Student: The target is ATP synthase subunit delta from Stomatobaculum longum.

Target sequence: MMRVAELYGGSLYDLAAEEQQEQEILAEMKGVQALFHENPKYAALLSEPSIPKEKRLELLDQAFRGEIRPYLLNFLKLITERELLSQYGGMCRAYERRFNAAHNIVAATVRTAVPLDQEERDRLKEALGKRSGKQVVLREMLDASLLGGIVVEIDGKTLDGSVAGRLLEIRKKVEEIVL

Starting binder: SLREELERLLEIQDGRGMRLIKAYLRLKAAEDAGGGDEERRRRLRRNFEEALDLFIEISRRVERAEEEVRREEARQ

Predicted structure:
Amino acid sequence: MMRVAELYGGSLYDLAAEEQQEQEILAEMKGVQALFHENPKYAALLSEPSIPKEKRLELLDQAFRGEIRPYLLNFLKLITERELLSQYGGMCRAYERRFNAAHNIVAATVRTAVPLDQEERDRLKEALGKRSGKQVVLREMLDASLLGGIVVEIDGKTLDGSVAGRLLEIRKKVEEIVL
Amino acid sequence: SLREELERLLEIQDGRGMRLIKAYLRLKAAEDAGGGDEERRRRLRRNFEEALDLFIEISRRVERAEEEVRREEARQ
């Protein structure tokens, strides 16, 4: 049985892509997700059994009409009426996976002991893009337990620290790599 | 086997479910816009109704297939 998040998130993506709105709707979906996270009482109200569904739909109109695209607003109304709002996060993930696949985008998780500066980010992004053949988006995480190295995960594969380190070290161009 | 047939029907149901969700959202957006494009709204209404009929039809077949699997397994 297909998971609800995949069915609904995938359907919204297919529609959005057919209407050439997939990037705009993705941005708006993330904004709505952030709003629910920052306002958990509002999100809980939309799922409250004692509040009539018609009233819940009015709350969505009050918050979002004119602020997000009609496809997304009506999607929010549909999942609220179907009592599926708790799965909205999963629907966003399903949508974004399809967006990334269609646009040749891959996320790379980068763990370091200290934050990367902008020059390091740009170099790493470019190097990983060349290796993967895809547009790379970095997801940075600090991990103080690392002993001066970098751990990169991309496409479900982990690069060892020496490979990631060589990709970052422009100033320390290592002659031993070039024979 | 009965389980293989059920899995096949479930895949069809998923596809028709996606089609139904898209048809619903297109219709609702057209209704929200209002204005004078009544022929477009009428076409979208028809598309939604067709998608709904197809989804109901496959859902009934799935229900029957699920019952057949339950009966076969209960005979153990």

Tutor: All structures and binding effects discussed here are computed predictions, not measurements.

Student: What does the first trial, Ala29→Val in the binder, do?

Tutor: Predicted affinity rises, and this design becomes the baseline. Ala29, on the binder's first helix, touches only target Tyr71, while valine also reaches Pro70 and Asn74. Its extra methyl groups probably fill that patch better. Binder Tyr24 also gains a hydrogen bond to target Glu81.

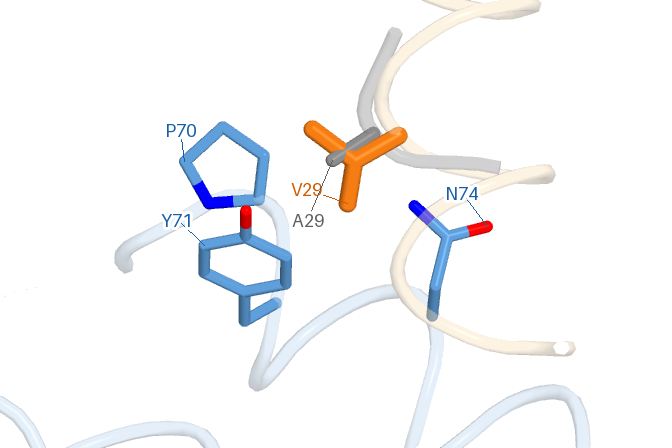
Ala29→Val, with the old side chain gray, the new one orange, and target Pro70, Tyr71 and Asn74 blue. Here and below, any dashes link polar atoms that lie close in one sampled model; the discussion ignores those that don't recur across predictions.

Student: What about Asp14→Tyr with Ile21→Trp?

Tutor: The modelled interaction gets much weaker. In the baseline, binder Asp14 hydrogen-bonds to the backbone of target Met2, and Ile21 rests against target Leu7, Tyr8 and Ser11. The variant cannot be placed reliably. Tryptophan may be too bulky, but either substitution could be responsible.

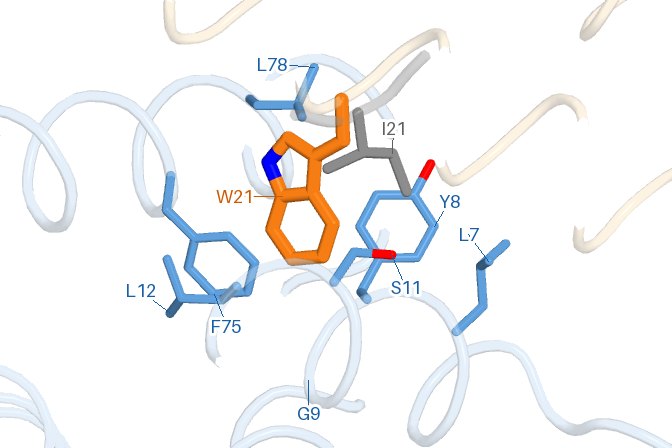
Ile21→Trp among target Leu7, Tyr8, Ser11, Phe75 and Leu78.

Student: And Met18→Thr?

Tutor: Predicted affinity is about unchanged, so the baseline stays. Methionine lies against target Met2, Leu7 and Gly10. The shorter threonine instead hydrogen-bonds to target Ser11, which loses its contact with binder Lys22. The new bond may offset the lost packing.

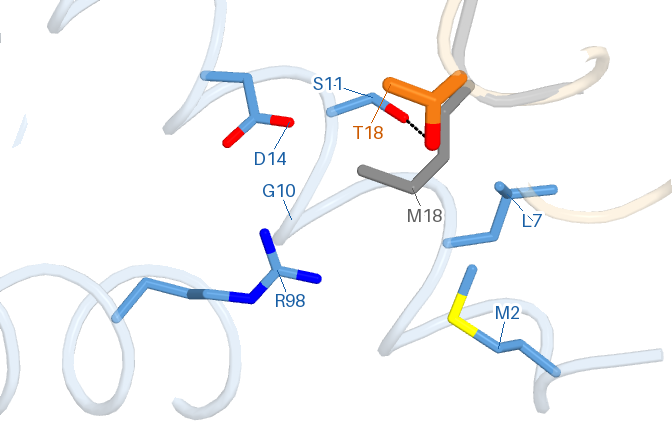
Met18→Thr beside target Met2, Leu7, Gly10 and Ser11.

Student: How do Tyr24→Trp and Leu25→Phe fare together?

Tutor: Predicted affinity falls sharply, and no dependable bound arrangement emerges. Binder Tyr24 normally touches target Leu78 and bonds to Glu81, while Leu25 nestles among target Leu15, Asn74 and Phe75. Larger side chains may not fit, and the tyrosine hydroxyl is gone, but the trial cannot separate these effects.

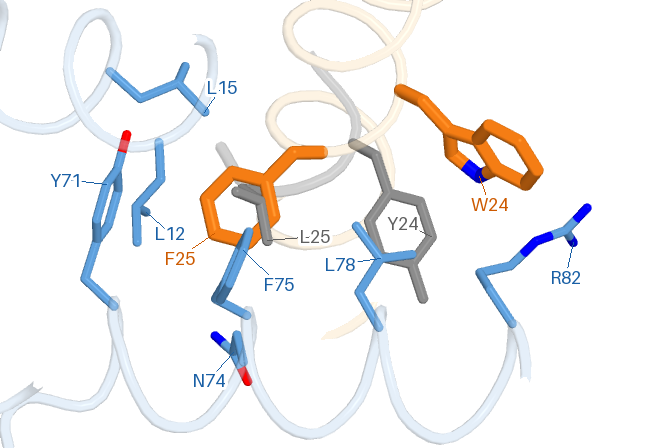
Tyr24→Trp and Leu25→Phe with target Leu15, Asn74, Phe75 and Leu78.

Student: What happens with Ile21→Arg and Leu25→Arg?

Tutor: They make the modelled interaction far weaker, leaving the binder's placement uncertain. Both original residues face largely nonpolar surface, including target Leu7, Leu15 and Phe75. Burying charges there probably strips them of water without supplying suitable partners.

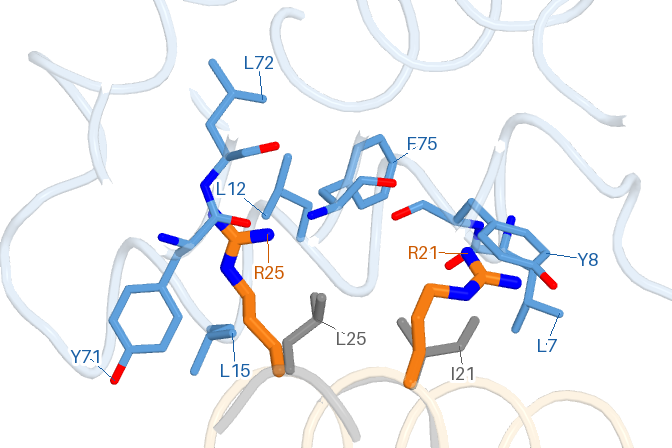
Ile21→Arg and Leu25→Arg, overlaid on the baseline pose, with target Leu7, Tyr8, Leu15 and Phe75.

Student: And Met18→Gln with Val29→Ala?

Tutor: There is a large fall in predicted affinity. Glutamine keeps only target Leu7 of methionine's partners, and alanine gives up target Pro70 and Asn74. Binder Tyr24 also loses its bond to target Glu81. Undoing the earlier gain likely explains part of this, and thinner packing at position 18 may add to it.

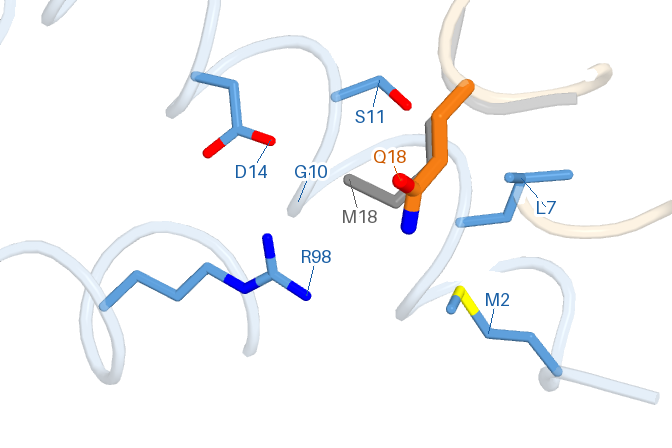
Met18→Gln near target Met2, Leu7, Gly10 and Ser11.

Student: What comes of Lys22→Tyr plus Leu25→Glu?

Tutor: The modelled interaction weakens greatly, with no trustworthy complex to inspect. Binder Lys22 ordinarily lies along target Ser11, Asp14 and Leu15 and forms a salt bridge with Glu18. Tyrosine cannot make that bridge, and glutamate puts a charge in leucine's greasy site. Either could be costly.

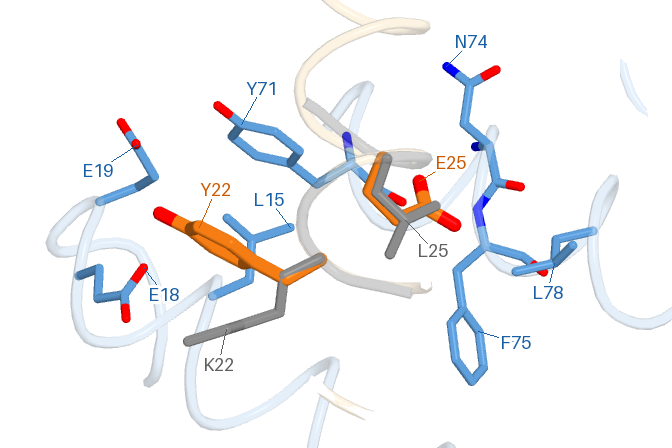
Lys22→Tyr and Leu25→Glu, overlaid on the baseline pose, with target Leu15, Glu18, Asn74 and Phe75.

Student: How about Ile21→Thr with Asp32→Tyr?

Tutor: Predicted affinity falls steeply, and the binding mode is unresolved. Threonine offers less nonpolar surface to target Leu7 and Tyr8. Tyrosine replaces a carboxylate that forms a salt bridge with target Arg65 and a hydrogen bond with Asn74. Both substitutions may contribute.

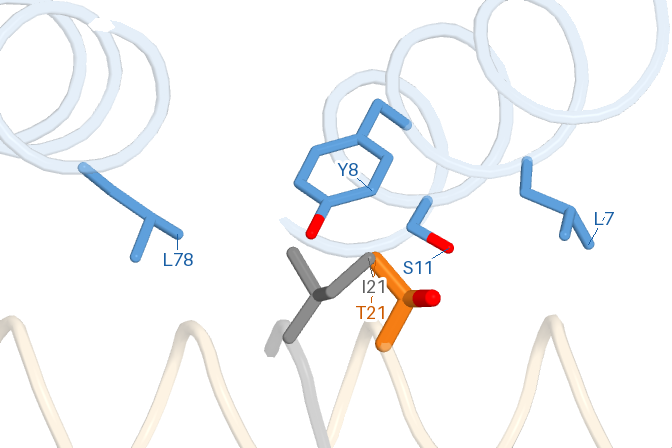
Ile21→Thr facing target Leu7, Tyr8, Ser11 and Leu78.

Student: What do Leu10→Tyr and Gln13→Arg do?

Tutor: The modelled interaction gets stronger, so both join Val29 in the baseline. Binder position 10, earlier in the same helix, leans on target Met1 before and after, while position 13 still only grazes it. These contacts don't explain the gain, and neither substitution can be credited alone.

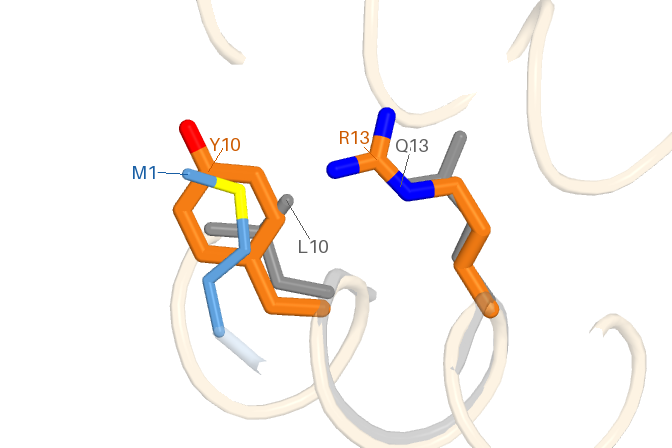
Leu10→Tyr and Gln13→Arg next to target Met1.

Student: And Met18→Tyr with Asp32→Gly?

Tutor: Predicted affinity falls relative to the new baseline. Tyrosine keeps methionine's partners, reaches target Asp14 and hydrogen-bonds to target Arg98. Glycine, however, loses the links to target Arg65 and Asn74, and binder Asp14 slips off target Met1. Those losses, or glycine's tendency to loosen helices, may outweigh the added contacts.

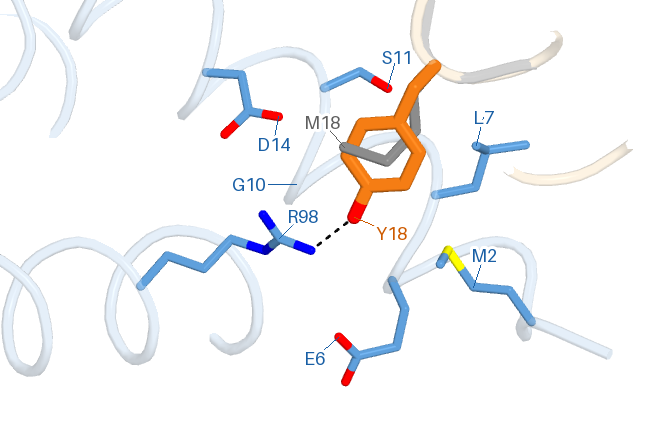
Met18→Tyr with target Met2, Leu7, Ser11, Asp14 and Arg98.

Student: What does Ile21→Met do by itself?

Tutor: It leaves the modelled interaction much weaker. Methionine keeps target Tyr8 and Ser11 but trades Leu7 for Leu78. Binder Lys22 loses target Ser11, and binder Tyr24 loses its bond to target Glu81. Being hydrophobic is apparently not enough here, and isoleucine's branched shape may help seat the helix.

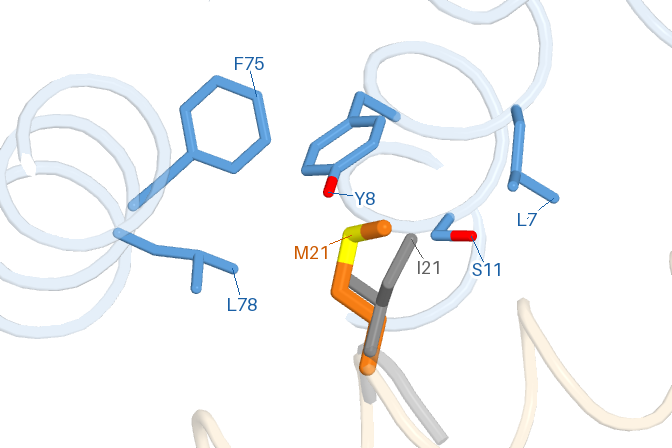
Ile21→Met amid target Leu7, Tyr8, Ser11, Phe75 and Leu78.

Student: And Ile21→Arg alone?

Tutor: Predicted affinity falls a long way. Isoleucine's fit against target Leu7, Tyr8 and Ser11 gives way to an uncertain placement, probably because a long, charged side chain suits that site poorly. This substitution is therefore damaging even with binder Leu25 intact.

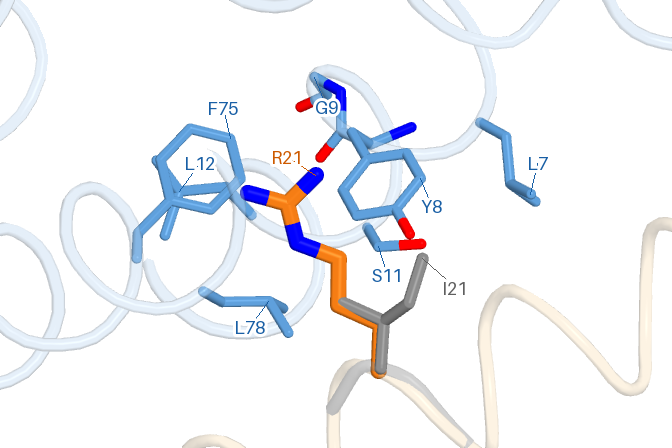
Ile21→Arg, overlaid on the baseline pose, with target Leu7, Tyr8, Ser11 and Leu12.

Student: What about Gly17→Asp with Val29→Ile?

Tutor: The modelled interaction gets far weaker. Isoleucine touches the same residues as valine, and aspartate skims target Arg82 as well as Leu7, which glycine already brushes. Elsewhere, binder Met18 loses target Met2 and Ser11, binder Asp14 swaps target Met1 for Leu7, and binder Lys22 gains a salt bridge to target Asp14. That suggests a shifted helix, though which substitution causes it is unclear.

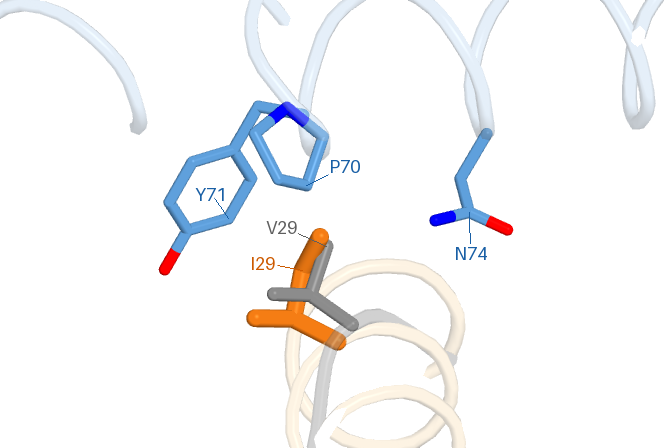
Val29→Ile against target Pro70, Tyr71 and Asn74.

Student: How do Arg13→Trp and Asp32→Tyr fare?

Tutor: Predicted affinity holds roughly level, and neither is kept. Where arginine hardly reaches target Met1, tryptophan settles against Met1 and Leu7. Tyrosine exchanges aspartate's salt bridge and hydrogen bond for packing against target Arg65, Pro70 and Leu73. Both could be neutral, or they could cancel.

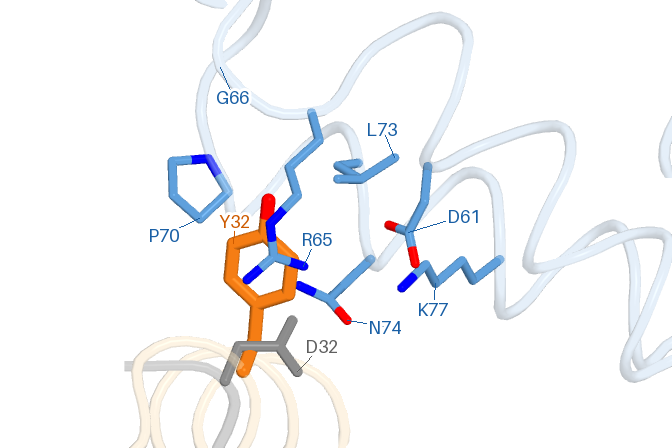
Asp32→Tyr near target Arg65, Pro70, Leu73, Asn74 and Lys77.

Student: And Asp32→Tyr on its own?

Tutor: The modelled interaction gets weaker. Tyrosine touches target Arg65, Pro70 and Leu73 and hydrogen-bonds to Arg65, but the salt bridge and the Asn74 bond are gone. Binder Arg26 also loses packing against target Glu19. Aspartate's charge pairing seems worth more than the ring's contacts, which suggests that Trp13 compensates in the previous trial.

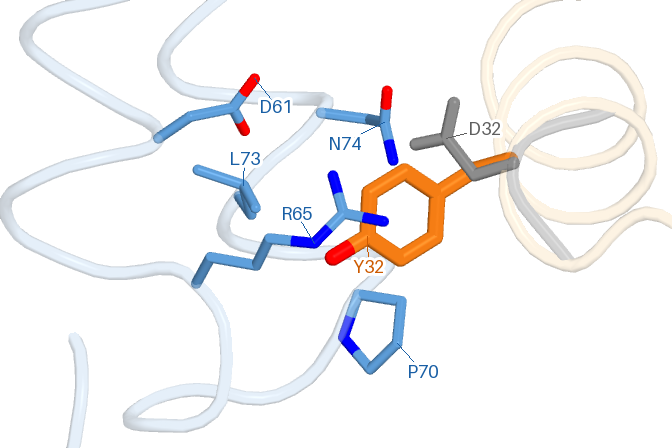
Asp32→Tyr beside target Asp61, Arg65, Pro70, Leu73 and Asn74.

Student: Which design is best overall?

Tutor: The baseline carrying Leu10→Tyr, Gln13→Arg and Ala29→Val. Its predicted affinity is far above the starting design's, and its interface is modelled with confidence.

Final binder: SLREELERLYEIRDGRGMRLIKAYLRLKVAEDAGGGDEERRRRLRRNFEEALDLFIEISRRVERAEEEVRREEARQ

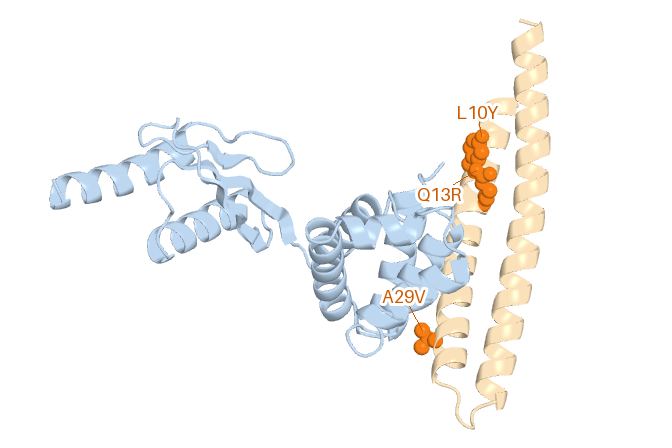
The final complex, with the target pale blue, the binder pale orange, and Leu10→Tyr, Gln13→Arg and Ala29→Val as orange spheres.

Student: So what does this target want from a binder?

Tutor: The predictions favor one helix with a closely fitted nonpolar face. Binder Ile21 meets target Leu7 and Tyr8, Leu25 meets target Leu15 and Phe75, and Val29 covers target Pro70 and Tyr71. Position 18 accepts methionine or threonine.

Around that face, they favor matched polar groups: binder Lys22 and Arg26 toward the target's acidic Glu18 and Glu19 patch, Tyr24 toward target Glu81, Asp32 toward target Arg65 and Asn74, and Asp14 toward the backbone of target Met2. Near target Met1, binder Tyr10 and Arg13 help as a pair.

They argue against replacing Ile21, even with methionine, and against trading Asp32's charge for an aromatic ring. Charge or extra bulk at position 25 also looks risky, although that evidence comes only from paired substitutions.